Mutating a minibinder against an Asp23 family protein

The starting design is a 78-residue minibinder that lays its first strand alongside a strand of its target, an Asp23 family protein from Actinomycetes.

Starting design: SGIIIKYQEIKKKNYYVVYDEELGVTLIIEKDLKKPNGVYDPRAVDDNGKEYDLPNIYAKTYEEAAEEAKKQIKEILQ

Target: MTPRSELTRSLLSVLDGIPGLRPASPAPSPVGGGVPWNLDALAVGIDDDLVEIRVVALALPLPPLLRAAEAALSTALEGTRWNDARLRLVVTDVDDGALAPRSRE

A model of the two together, with the target as the first chain:
């Protein structure tokens, strides 16, 4: 496993621990393409000076979620060659479930 | 050391979502499909998660509806 692939896995694992966010990955093929493929890695871009992670928000409000995500993801960069890279979080969408009016219950 | 967060405005088929950093609110402008064109159902969520229902807004676009919703929520939050 390459260092870049190892970081991608670590970042996705951190993101999985944040229940209000998910990777902005392509939907799996509905035709059941038969190829096992982790499309979540496509949400992560790693360059020498920039780590970009594209996410979908599953809850509001965003600022506390994004601050928590930033802190956790930045920790995953420590001790790697990307320790000094900029971290870019891009919210590409807000899930419809986060936008529906709350019912009184 | 720096983080770049990009989410100022998200347009969906039946929703327009925009964050107002000055007021600390997320505006959610829904197109009310049960009513004539130009009727929008606005809501706001502040940074603490409190929700505000707002009266329906008559406007030509999502962006106009969002500007009116911002005025209403600003009055509420004074």
């Amino acid at each position: 496993m390459t260092p870049r692939s190892e970081l991608t896995r670590s970042l996705l694992s951190v993101l999985d621990g944040i229940p209000g966010l998910r990777p902005a990955s392509p939907a799996p093929s509905p035709v059941g393409g038969g190829v096992p493929w982790n499309l979540d890695a496509l949400a992560v871009g790693i360059d020498d000076d920039l780590v970009e992670i594209r996410v979908v928000a599953l809850a509001l409000p965003l600022p506390p979620l994004l601050r928590a995500a930033e802190a956790a993801l930045s920790t995953a960069l420590e001790g790697t060659r990307w320790n000094d890279a900029r971290l870019r979080l891009v919210v590409t969408d807000v899930d419809d479930g986060a936008l529906a009016p709350r019912s009184r219950e | 050391s720096g983080i770049i967060i990009k989410y100022q405005e998200i347009k969906k088929k039946n929703y327009y979502v925009v964050y107002d950093e000055e007021l600390g609110v997320t505006l959610i402008i829904e197109k009310d499909l049960k009513k004539p064109n130009g009727v929008y159902d606005p809501r706001a969520v502040d940074d603490n998660g409190k929700e505000y229902d707002l009266p329906n807004i008559y406007a030509k676009t999502y962006e106009e509806a969002a500007e009116e919703a911002k005025k209403q929520i600003k009055e509420i939050l004074q």

The binder's Gly2, Ile4 and Lys6 form backbone hydrogen bonds with the target's Leu87, Leu89 and Val91, while Ile5 and Tyr7 rest against target Leu66 in a helix. Binder Lys12 forms salt bridges with target Asp93 and Asp96, and the second and third strands cover target Leu60, Pro63 and Leu99.

Structures and effects alike are computed, so each verdict comes from a prediction and not an assay. Every mutant is made from, and compared with, the best design so far, called the template.

1. Problem: Binder Lys6 pairs through its backbone with target Leu89 and Val91, and Glu30, in the third strand, has no steady contact. What does K6R+E30D do?

Solution: The pair is predicted to be highly damaging, and the binder can no longer be placed reliably. Both mutations conserve charge, and the contacts do not reveal which is responsible.

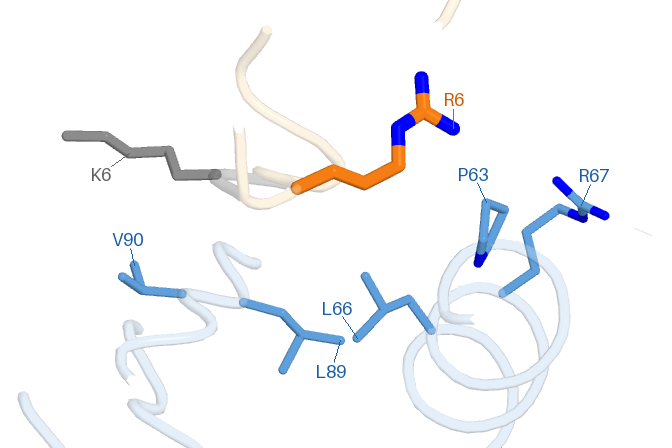
K6R is shown with the old side chain in gray, the new one in orange, and target residues including Leu66, Leu89 and Val90 in blue. Each close-up shows one of several predicted models, with close polar atoms joined by dashes; a bond that most other predictions lack is treated as absent in the text.

2. Problem: Arg43, in the binder's fourth strand, hydrogen-bonds to the backbone of target Leu99 and leans on Pro101. How does R43W fare?

Solution: It is predicted to be severely damaging, leaving no dependable binding position. Tryptophan lacks arginine's flexible, charged reach, which may matter in this template.

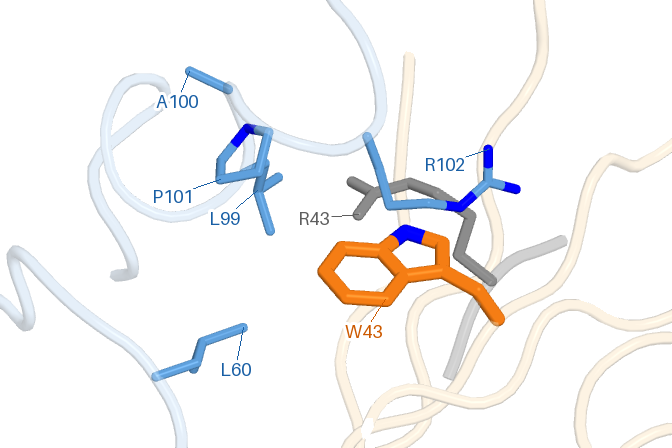
R43W appears beside target Leu60, Leu99, Pro101 and Arg102.

3. Problem: Binder Tyr7 sits against target Leu62, Leu66 and Val91, and loop residue Ile10 touches target Asp93. What follows from Y7S+I10L?

Solution: The prediction is strongly damaging, and the arrangement of the complex becomes uncertain. Serine is probably too small and polar to cover that hydrophobic patch, although Leu10 may share the blame.

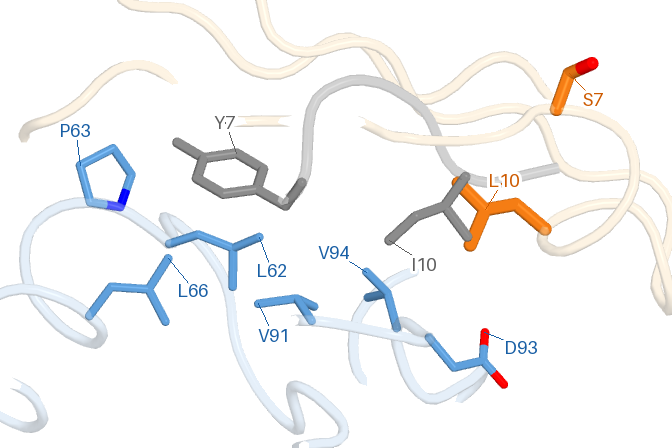
Y7S+I10L is laid onto the template's pose near target Leu62, Leu66, Val91 and Asp93.

4. Problem: Binder Gly2 and Lys6 hold the target strand only through backbone bonds, to Leu87, Leu89 and Val91. What happens with G2E+K6E?

Solution: This mutant is predicted to be advantageous and becomes the template. The backbone bonds remain, while Glu2 forms a salt bridge with target Arg86 and Glu6 forms one with Arg88. Binder Gln8 extends the pairing by bonding to target Val91, and Ser1 bonds to target Ala85. Matching the arginines with acids likely helps, though neither mutation is tested alone.

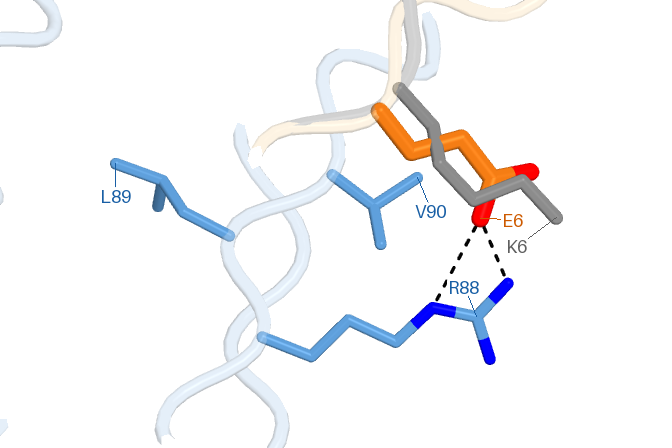
K6E is drawn with target Arg88, Leu89 and Val90.

5. Problem: Binder Ile10 now lies against target Thr92, Asp93 and Val94, and Val45, in the fourth strand, meets target Leu60. What is the effect of I10E+V45I?

Solution: Together they are predicted to be very damaging, with no trustworthy placement of the binder. An acid beside target Asp93 could be repelled, or the larger Ile45 could crowd target Leu60.

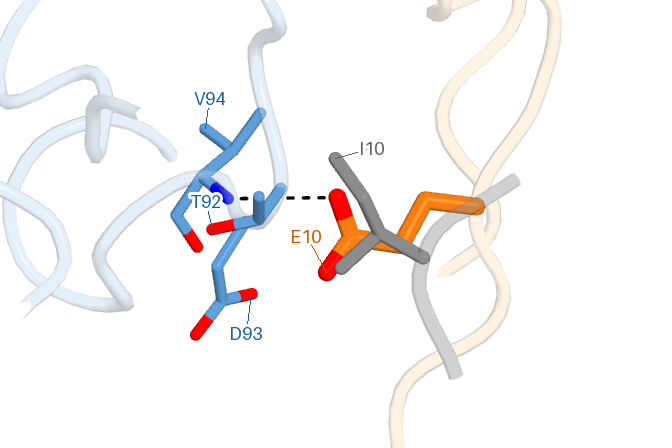
I10E is shown next to target Thr92, Asp93 and Val94.

6. Problem: Ser1, at the binder's tip, hydrogen-bonds to the backbone of target Asn83 and Ala85. What does S1F bring?

Solution: A strongly damaging effect is predicted. Phe1 rests on target Ser74 in place of those bonds, and farther along binder Gln8 loses its hold on target Val90, Val91 and Thr92. A bulky ring at the tip may pull the strand out of alignment.

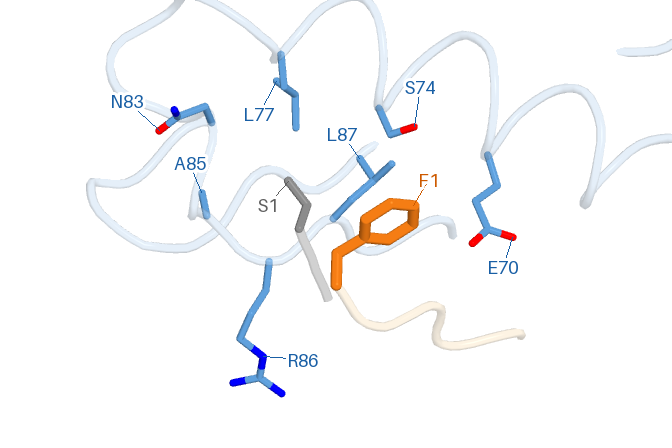
S1F appears among target Ser74, Leu77, Asn83 and Ala85.

7. Problem: Binder Ile10 touches the target loop from Thr92 to Val94, and Arg43 contacts target Leu99 and Pro101. How does I10W+R43W compare?

Solution: The pair is predicted to be tolerated, with no clear change, so the template stays. Trp10 reaches target Leu62 and bonds to the Val91 backbone, and Trp43 lies on target Leu99 and Arg102, but binder Glu6 loses its backbone bond to Leu89. R43W alone is highly damaging in the starting design, so Trp10 or the added glutamates may compensate here.

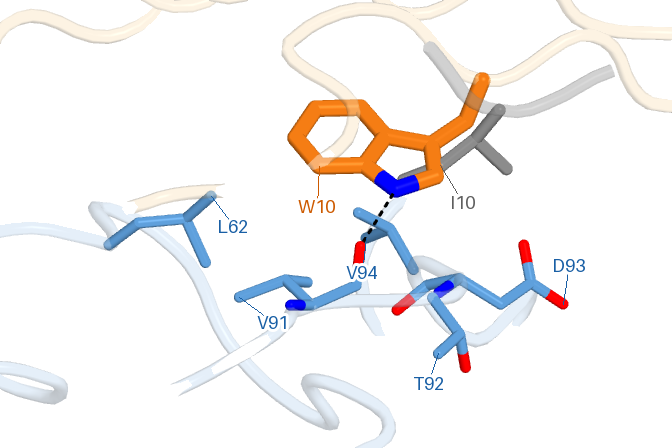
I10W is drawn with target Leu62, Val91, Asp93 and Val94.

8. Problem: Ile3, in the binder's first strand, presses on target Glu70 and Leu87. What comes of I3A?

Solution: The mutation is predicted to be advantageous and is carried forward. Ala3 keeps only the Glu70 contact, and binder Glu2 and Ile4 lose some packing against the target's arginines. These losses do not explain the gain, but a small side chain may fit more easily beside the target helix.

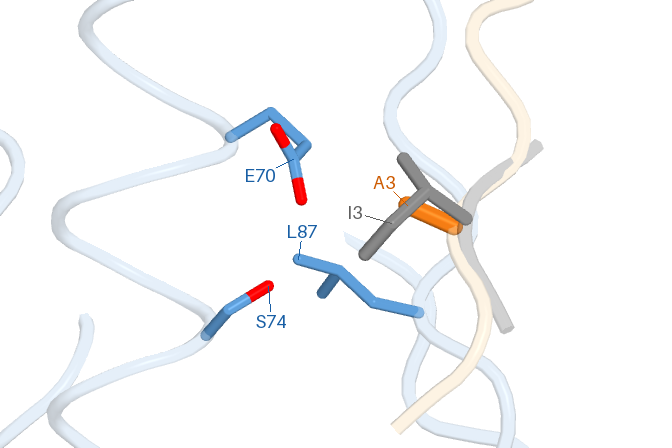
I3A is shown with target Glu70, Ser74 and Leu87.

9. Problem: Gln8, just past the binder's first strand, touches target Val90 and Thr92 and shares a backbone bond with Val91. What does Q8I do?

Solution: It is predicted to be highly damaging. Ile8 touches target Val91 and Thr92, but the backbone bond is gone. A side chain that branches so near the main chain may distort the end of the pairing.

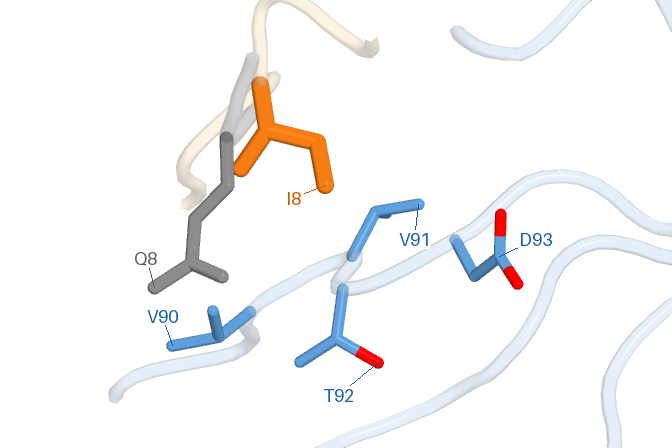
Q8I appears beside target Val90, Val91 and Thr92.

10. Problem: In the present template, binder Ser1 only grazes target Ser74, Leu77, Asn83, Ala85 and Leu87. How does S1P fare?

Solution: Proline is predicted to be damaging here, even though it settles against target Ser74 and Leu77. As with phenylalanine, nonpolar contact seems a poor substitute for a small residue with a hydroxyl group.

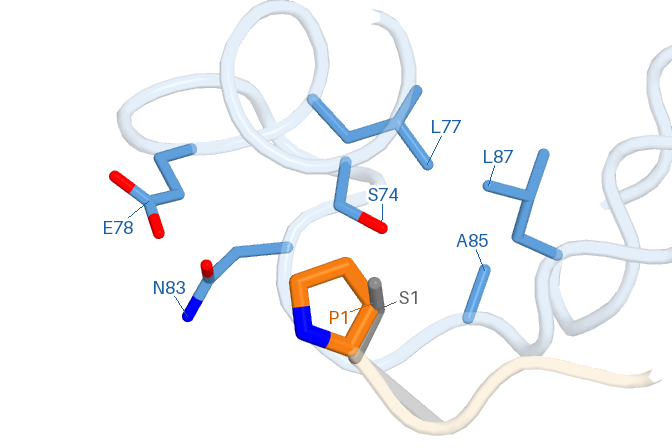
S1P is drawn among target Ser74, Leu77, Asn83 and Ala85.

11. Problem: Binder Ala3 and Ile5 face the target helix, at Glu70 and Leu66 respectively. What results from A3Y+I5L?

Solution: The combination is predicted to be severely damaging. Tyr3 adds contact with target Leu87 and Leu5 with Leu89, yet binder Gln8 loses its backbone bond to Val91. Extra bulk at position 3 or the altered shape at 5 may pry the strands apart.

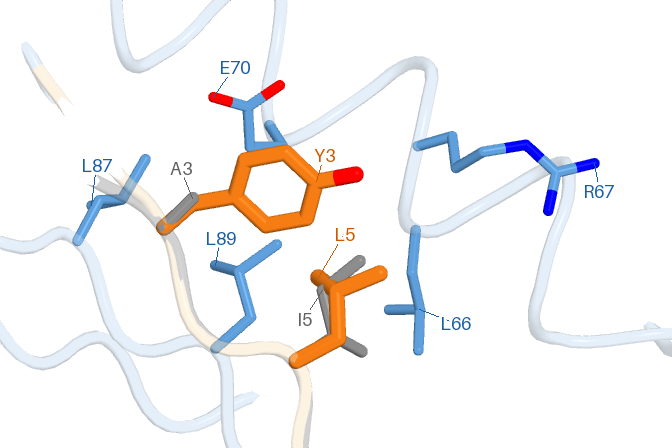
A3Y+I5L is shown with target Leu66, Glu70, Leu87 and Leu89.

12. Problem: Binder Ala3 touches target Glu70, and Ile4 pairs with the backbone of target Leu87 and Leu89. What about A3I+I4E?

Solution: This mutant is predicted to be damaging. Ile3 still meets target Glu70, and Glu4 keeps the backbone bonds and touches target Arg88 without forming a salt bridge. Undoing I3A could account for the decline, so the effect of Glu4 remains unclear.

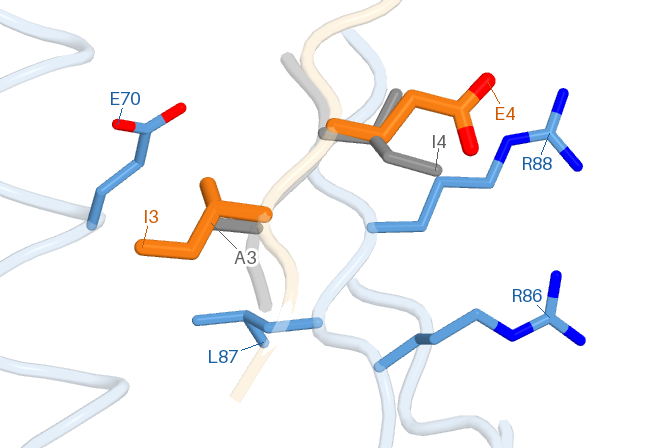
A3I+I4E appears with target Glu70, Arg86, Leu87 and Arg88.

13. Problem: Binder Glu2 has a salt bridge to target Arg86 and a backbone bond to Leu87, while Glu51, in the fifth strand, brushes target Arg102. What does E2W+E51W change?

Solution: The predicted effect is strongly damaging. Trp2 hardly reaches the target, Trp51 lies on target Leu60 and Pro101, and binder Gln8 loses its contacts. Giving up both interactions at position 2 is a plausible cause, though Trp51 may contribute.

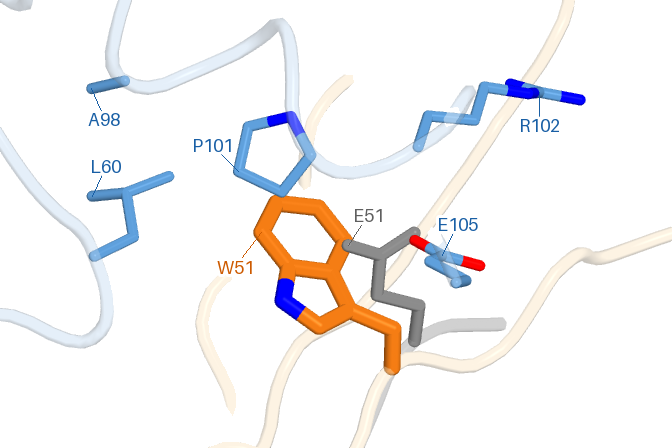
E51W is drawn near target Leu60, Pro101 and Arg102.

14. Problem: Gly49, in the binder's fifth strand, makes only glancing contact with target Pro61. What happens with G49L?

Solution: Leucine is predicted to be very damaging, and no reliable complex emerges. There may be no room for a side chain, or the binder's fold may need glycine's backbone freedom.

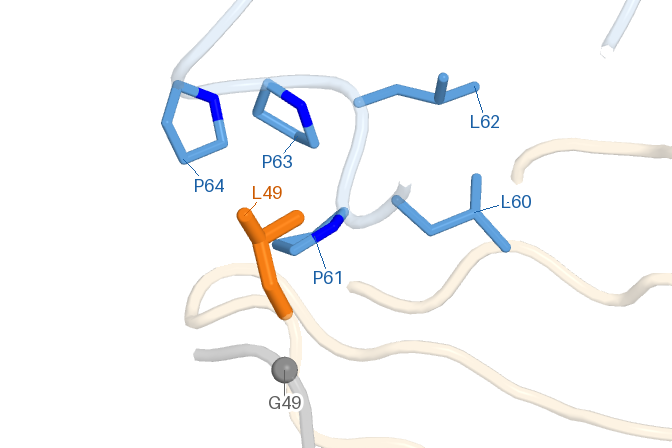
G49L is laid onto the template's pose beside target Leu60, Pro61 and Pro63.

15. Problem: Binder Gln8 contacts target Val90, Val91 and Thr92, while its loop neighbor Glu9 has no lasting contact. How does Q8E+E9N compare?

Solution: The pair is predicted to be advantageous and gives the new template. Glu8 keeps glutamine's contacts, including the backbone bond, and Asn9 makes no steady contact, so the contacts leave the gain unexplained. Shifting a negative charge from position 9 to 8 may suit the target, but neither mutation can be credited alone.

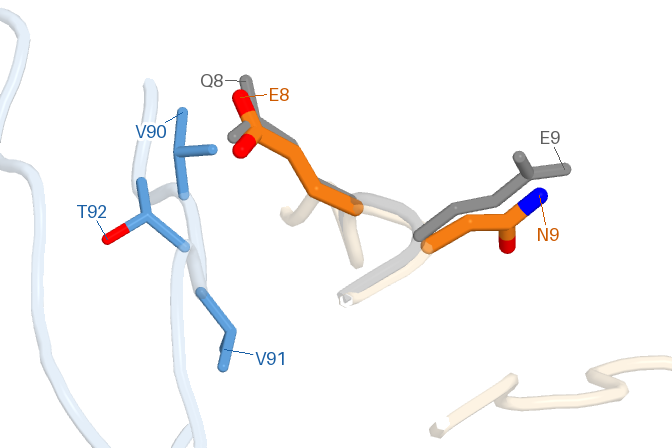
Q8E+E9N is shown with target Val90, Val91 and Thr92.

16. Problem: Binder Glu8 rests on target Val90 and Thr92 and bonds to the Val91 backbone. What does E8W do?

Solution: It is predicted to be highly damaging. Trp8 touches target Val90 and Val91, but both it and binder Glu6 lose their backbone bonds to Val91. As with isoleucine, a hydrophobic replacement appears to disturb the pairing.

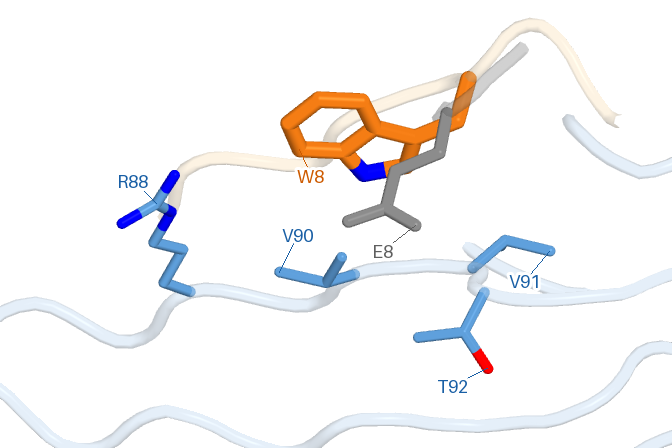
E8W appears beside target Arg88, Val90, Val91 and Thr92.

The best design is mutant 15, which carries G2E+I3A+K6E+Q8E+E9N and is predicted to be far better than the start, with a confidently modelled interface.

Final design: SEAIIEYENIKKKNYYVVYDEELGVTLIIEKDLKKPNGVYDPRAVDDNGKEYDLPNIYAKTYEEAAEEAKKQIKEILQ

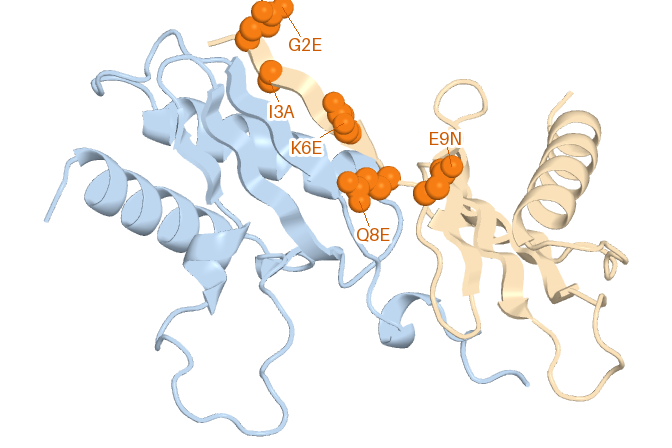
The whole final complex is shown with the target in pale blue, the binder in pale orange, and side chains that differ from the start as orange spheres.

Above all, the predictions favor unbroken backbone pairing of binder positions 2, 4, 6 and 8 with target Leu87, Leu89 and Val91. Several highly damaging mutants share the loss of the bond between position 8 and Val91. Glutamates at 2 and 6 are favored as a pair opposite target Arg86 and Arg88, along with glutamate or glutamine at 8, serine at 1 and a small alanine at 3.

The favored design also keeps Ile5 and Tyr7 on the target's hydrophobic helix face, Lys12 by target Asp93 and Asp96, and Tyr15, Val17 and Ile28 around target Leu99, though none of these is mutated alone. The predictions disfavor phenylalanine or proline at binder position 1, bulky hydrophobic residues at 8 and leucine at 49, while tryptophan at 43 depends on its context. Added side-chain contact does not appear to repay a loosened strand.